Substitutions in a minibinder against a bacterial ester cyclase

Our target was a bacterial ester cyclase, with this sequence: MGDVMDTSKAVIQRFNREVIENGDMAAFAELVAPDFVNHSAPPGVSPGPDGFAGFFTGMLHPALSDIRVHIHEQIEENGKVVTRKTIEATHTGAFFGQPASGKRIAIHAMDIVVVRDGKYAEHWSCADLYGALAQIRAA

We started from this 68-residue minibinder: DFDEDDEEFFEEVRASVREDLPGFLKLTFKDEDAFDDFMEDAVKEYRPLGDPEDVVEAVKHQLMSAFL

The two are predicted to dock like this:
Amino acid sequence: MGDVMDTSKAVIQRFNREVIENGDMAAFAELVAPDFVNHSAPPGVSPGPDGFAGFFTGMLHPALSDIRVHIHEQIEENGKVVTRKTIEATHTGAFFGQPASGKRIAIHAMDIVVVRDGKYAEHWSCADLYGALAQIRAA
Amino acid sequence: DFDEDDEEFFEEVRASVREDLPGFLKLTFKDEDAFDDFMEDAVKEYRPLGDPEDVVEAVKHQLMSAFL
Repeated sequence: MGDVMDTSKAVIQRFNREVIENGDMAAFAELVAPDFVNHSAPPGVSPGPDGFAGFFTGMLHPALSDIRVHIHEQIEENGKVVTRKTIEATHTGAFFGQPASGKRIAIHAMDIVVVRDGKYAEHWSCADLYGALAQIRAA
Repeated sequence: DFDEDDEEFFEEVRASVREDLPGFLKLTFKDEDAFDDFMEDAVKEYRPLGDPEDVVEAVKHQLMSAFL
């Protein structure tokens, strides 16, 4: 049960490419542990794999097309990998109540992930929705 | 008549969040009671922003920030 950081960074890079960019939910099922916990889920949101998948299938992918994730850096400490990234996409569907604008937008985000046995086991995150909405609303 | 204003405010914010995120809420919250409990806590937290639209946006920001 090794916690190899190069392997952990690779799993996270694969998740960002296959799941976030490409919408591949078979890859989601492969990469996310059945006992996965999203520690950033607020009370009432399911913190397991189903709630995590539901964000992608129910909000992100219906709203955004041509998604490109730019990983700027990954930092490891104590079995946790911090990823600083920008999610670039075209706003082609309703996004948090904003009707499709056709604009190219950038969402700045950071997450912390624990990979265990080659799969996402634990997750924390923060993303800048206000910045994304400001881009959509700009004249 | 604070109770009436607070109930109308809560109902406006809850309705707006539900309208803006229908697929997301259905797939991520355990059930309707869990969503209502979350909304009660969130509206209480963000009520000082004043305008219902600002509270709706803060709630949506909290929800999005949890997953990316």

Nobody measured binding here; every structure and every outcome came from computational prediction.

The first trial asked what would happen if we made the substitution K30L, and the prediction was improved binding. The lysine sat in a binder loop and only grazed the target's G44 and S46. Leucine rested against both, and its backbone formed a hydrogen bond with that of G44, although the binder's T28 gave up a hydrogen bond to S46. An uncharged side chain may have let the two loops settle together. K30L became the reference.

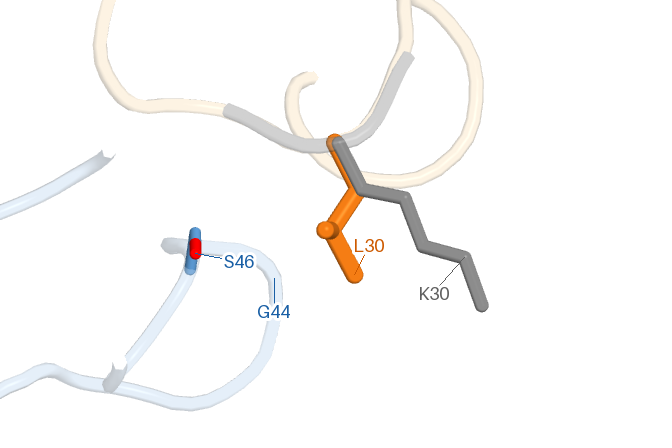
K30L beside target G44 and S46, with the old side chain in gray, the new one in orange and target residues in blue. The close-ups each come from a single predicted structure, whose polar contacts are dashed; the text counts only contacts that most of the models share.

We then changed the binder by L30V, and what followed for predicted binding was no net effect. The shorter valine lost the packing against target G44 and S46 but kept the backbone hydrogen bond to G44. That suggested the bond mattered more than the reach of the side chain. We kept leucine.

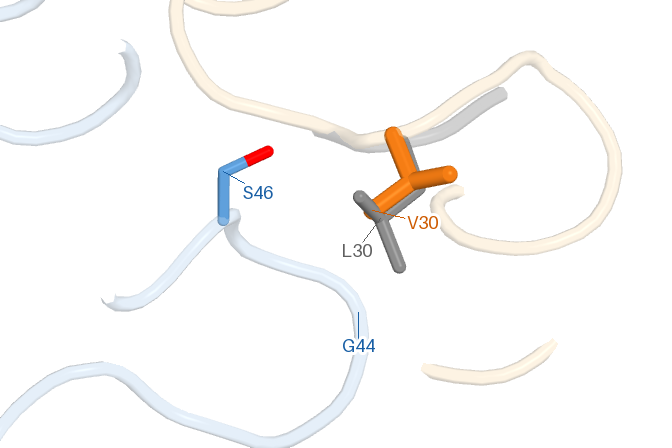
L30V with target G44 and S46.

Our model suggested that S65T and F67M together, in the binder's fourth helix, greatly hindered recognition of the target. Threonine preserved the serine's hydrogen bonds to target S125 and A127 but lost its touch with C126. The phenylalanine had lain among target V45, F52 and F55, with a backbone hydrogen bond to S125; methionine retained only F55. Taking a ring out of that aromatic cluster was a plausible cost, though the trial could not separate the substitutions. We discarded both.

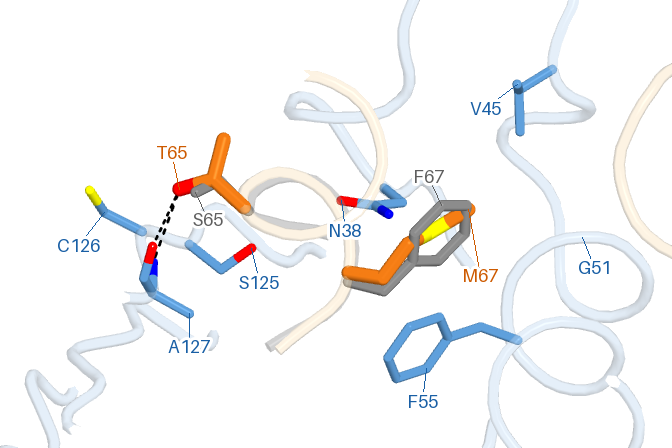
S65T and F67M with target residues including V45, F55, S125, C126 and A127.

Introducing M64Q into the same helix lowered the predicted affinity. Methionine had nestled against target F55, F96, A127 and L129, whereas glutamine touched just M59 and F96, and the binder's S65 lost its hydrogen bond to A127. A polar amide was probably a poor match for so greasy a patch, and methionine stayed.

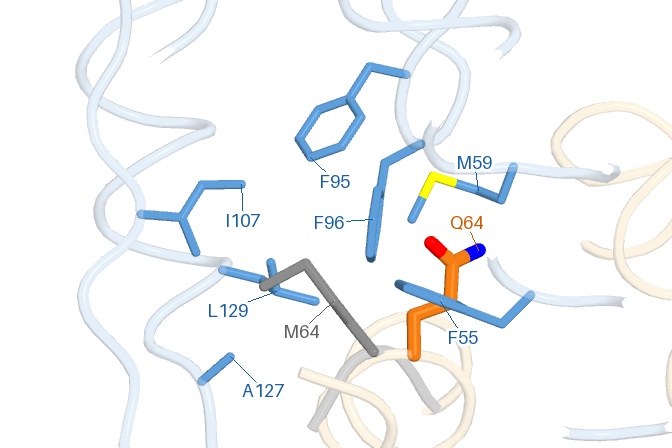
M64Q with target F55, M59, F96, A127 and L129.

The L68M variant was expected to leave the binder less able to bind. Leucine, at the very end of the chain, touched target F55, I87 and A127. Methionine kept these, reached L60 and I107 as well, and added a backbone hydrogen bond to S125, while the binder's M64 slipped off F55. So more contact did not mean a better design; perhaps the site preferred leucine's compact, branched shape. The reference stood.

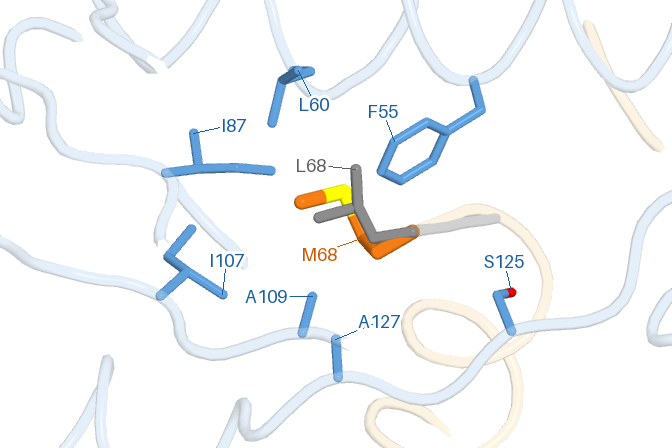
L68M with target F55, L60, I87, I107, S125 and A127.

L21I, in the loop after the binder's first helix, appeared inconsequential for predicted binding. Isoleucine held the leucine's contact with target F96 and added M59, while the binder's K60 came close to the like charge of target R137. Either hydrophobic shape seemed to serve, and we stayed with leucine.

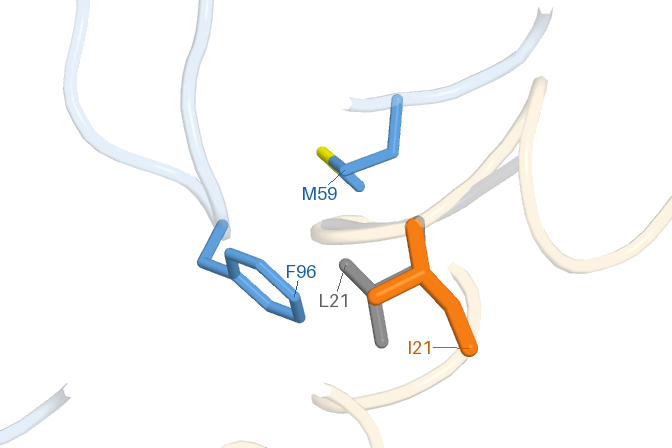
L21I with target M59 and F96.

With L27V in the binder's second helix, the model said, binding would probably be compromised. Both side chains lay against target G54, so the local contacts did not explain it. The binder's L30 did lose its packing against target G44, and valine is a poorer helix former than leucine, either of which might have contributed. We left it behind.

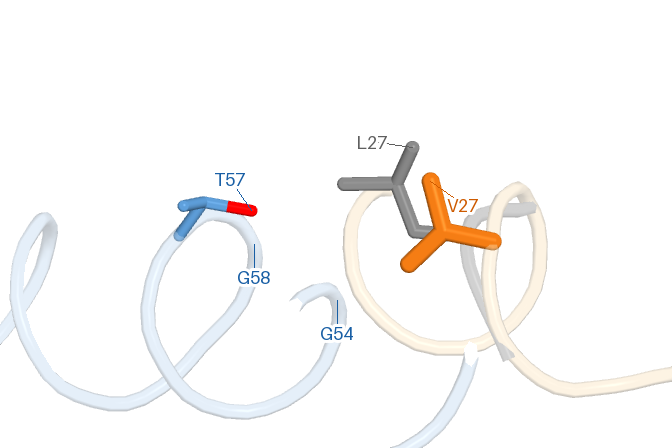
L27V with target G54, T57 and G58.

Next we changed that helix by F24P, and the computed result was a severe impairment. Phenylalanine had leaned on target F55 and M59; proline found no stable contact. The damage spread, with binder L21, T28 and L30 losing their packing against target F96, G54 and G44, respectively. Proline both removed a large hydrophobic surface and constrained the backbone, which probably disturbed the whole segment. Phenylalanine stayed.

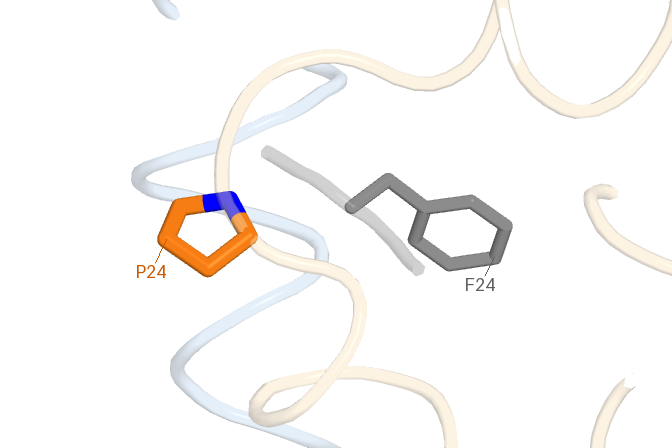
F24P, with the old binder laid onto the new pose and no target residue near enough to draw.

Our model suggested that A34N, in the binder's third helix, had little effect on recognition. Asparagine sat against target G44 just as alanine had, so there seemed to be room for a somewhat larger, polar group, but no reward for it. The reference was unchanged.

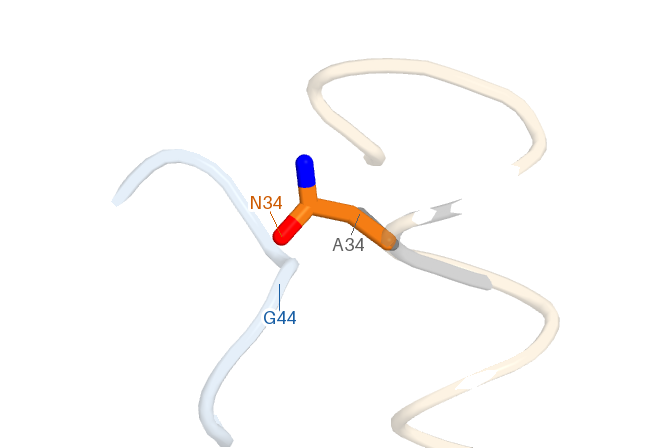
A34N with target G44.

Introducing H61Q into the binder's fourth helix raised the predicted affinity. Histidine had hydrogen-bonded to the backbone of target A127 and touched D128, L129 and Y130. Glutamine let go of D128 but extended the hydrogen bonding to the backbones of L129 and Y130. Its flexible amide can donate and accept at once, which probably suited this stretch of exposed backbone. Although the binder's M64 lost contact with target F55, this design, with K30L and H61Q, became the reference.

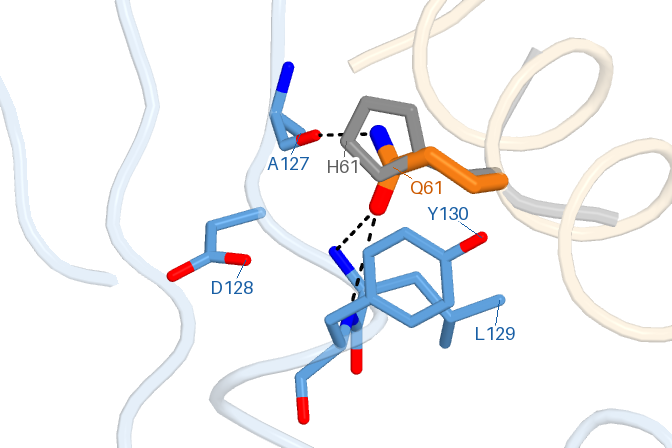
H61Q with target A127, D128, L129 and Y130.

The A66P variant was predicted to leave the binder far less able to bind. Alanine, near the end of the fourth helix, touched target S40 and made backbone hydrogen bonds to N38 and S125. Proline kept all that and added A41 and P42, so the contacts offered no explanation. Its ring may have strained the helix or crowded the target's loop. We kept alanine.

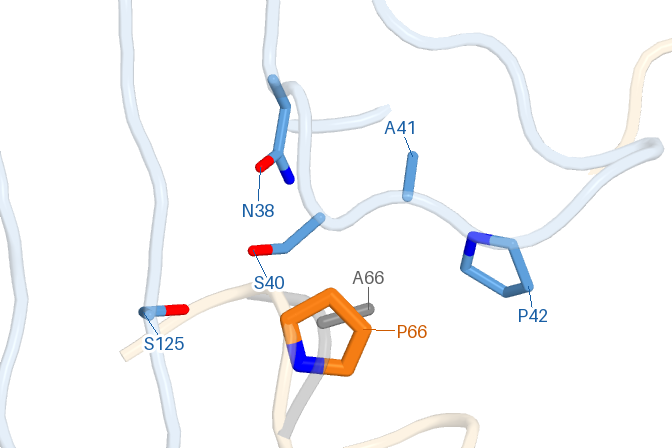
A66P with target N38, S40, A41, P42 and S125.

L30H and A66L together appeared highly detrimental to predicted binding. Before, binder L30 had engaged target G44 and S46, and A66 had engaged N38, S40 and S125. Afterwards the model could not place the binder reliably, so there were no new contacts we could trust. Crowding at position 66 would fit the proline result, but histidine could also have been responsible. Neither was kept.

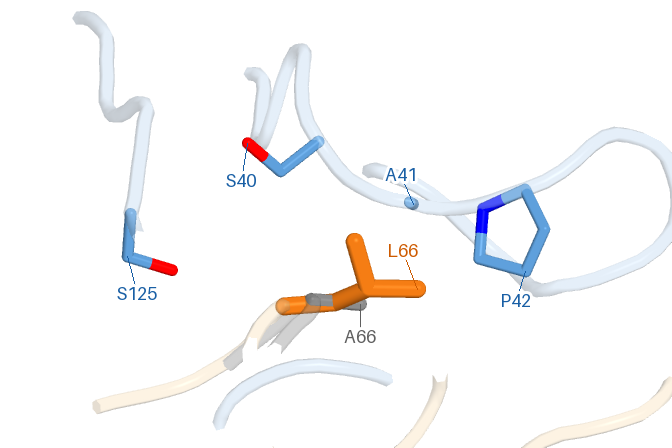
A66L with target S40, A41, P42 and S125.

If F29L and L68F were made together, the model indicated, binding would be badly compromised. In the binder's loop, leucine at 29 kept target G44 but lost V45. At the terminus, phenylalanine added target L60 and a backbone hydrogen bond to K85, while binder M64 lost A127 and binder A34 lost G44. This trial alone could not divide the blame, and we dropped the pair.

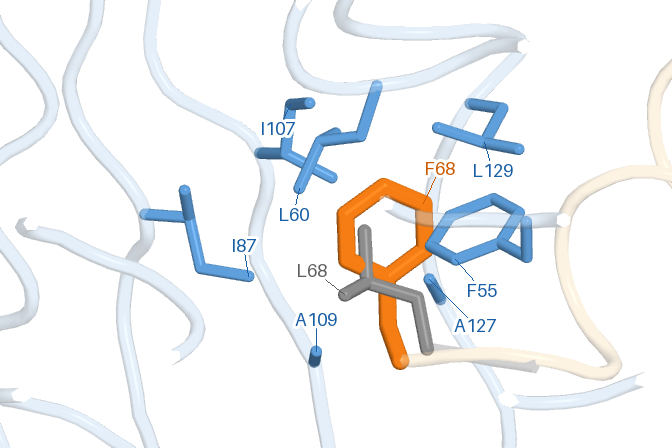
L68F with target F55, L60, I87, I107 and A127.

We changed the fourth helix by K60Q, and what followed was an impairment of predicted binding. Lysine had both rested on target F96 and hydrogen-bonded to its backbone. Glutamine kept the packing without the bond. The long side chain and charged tip of lysine probably made it the better donor here, and it stayed.

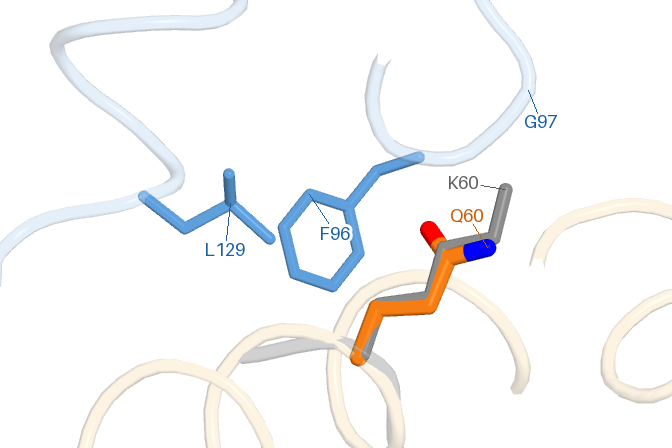
K60Q with target F96, G97 and L129.

Our model suggested that L68F on its own hindered recognition. The ring kept leucine's contacts with target F55, I87, I107 and A127, and added L60 and backbone hydrogen bonds to K85 and S125, but binder M64 again lost A127. As with methionine, a longer reach at 68 seemed to unsettle M64. The setback was smaller than for the pair, implying that F29L had added a cost there. We kept leucine.

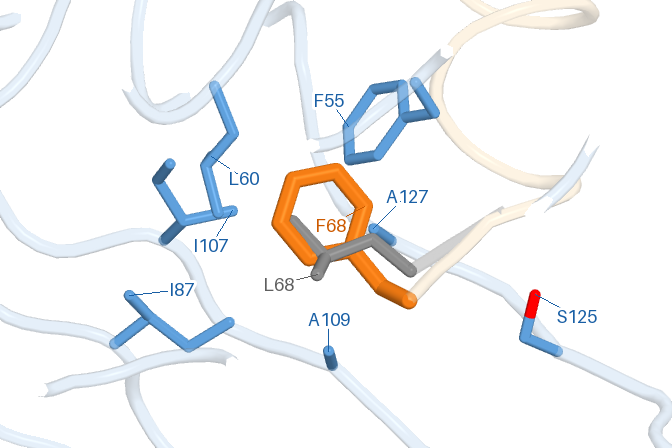
L68F with target F55, L60, I87, I107, S125 and A127.

Introducing S65Q lowered the computed affinity. Glutamine preserved the backbone hydrogen bond to target S125 and the contact with C126, but lost serine's hydrogen bond to the backbone of A127. A short hydroxyl was probably better placed against this strand than a long amide. Serine remained.

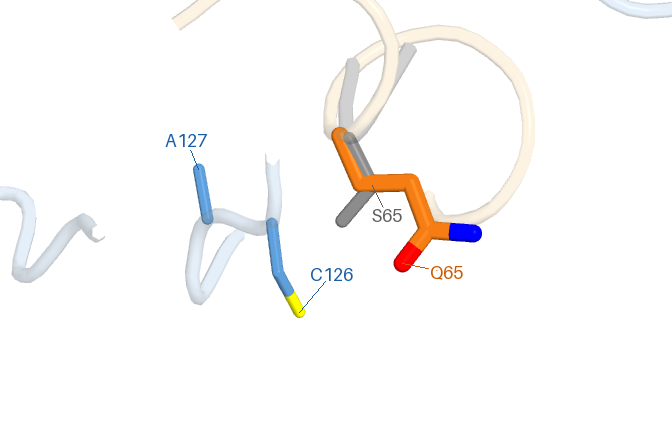
S65Q with target C126 and A127.

The variant carrying G23K and D54A was expected to leave the binder better able to bind. In its second helix, glycine had scarcely reached target G58; lysine lay against it and hydrogen-bonded to the backbone of T57. Binder position 54, in the fourth helix, made no lasting contact as either aspartate or alanine. Elsewhere, binder M64 regained target F55 and lost I107. The lysine offered the visible explanation, but both substitutions also favor a helix, and neither was tested alone. Both were carried forward.

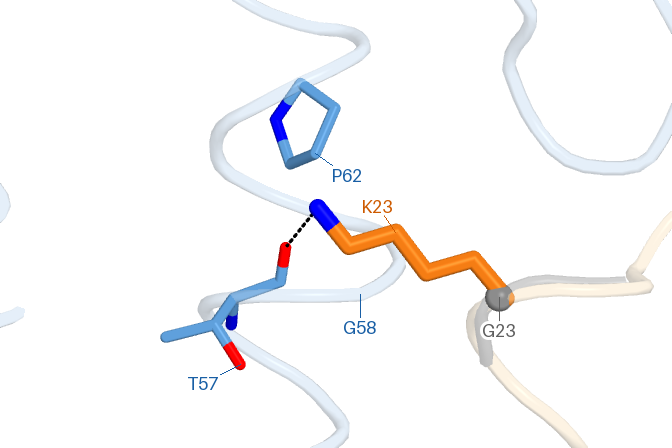
G23K with target T57, G58 and P62.

That gave us the best design overall, carrying G23K, K30L, D54A and H61Q. It was predicted to bind far better than the starting design, with a confidently modelled interface.

Its sequence was: DFDEDDEEFFEEVRASVREDLPKFLKLTFLDEDAFDDFMEDAVKEYRPLGDPEAVVEAVKQQLMSAFL

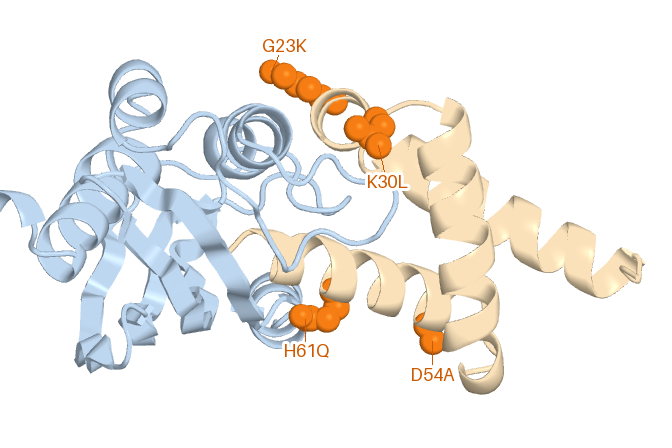
The final complex, with the target in pale blue, the binder in pale orange and the side chains that differ from the start as orange spheres.

So what did this target want? The predictions favored hydrophobic side chains of the right shape around its F55: the binder's F24, M64, L68 and probably F67. Along the target's backbone they favored well-placed polar groups, with the binder's Q61 facing A127, L129 and Y130, S65 facing A127, K60 facing F96 and perhaps K23 facing T57. Binder position 66 did best as a small alanine, and position 27 as leucine. Against the target's loop around G44, they favored leucine or valine at 30 and probably phenylalanine at 29, while binder positions 21 and 34 tolerated the modest changes tried.

The predictions argued against proline at binder positions 24 and 66, glutamine at 60, 64 and 65, and methionine or phenylalanine at 68, where extra contacts came with weaker computed binding.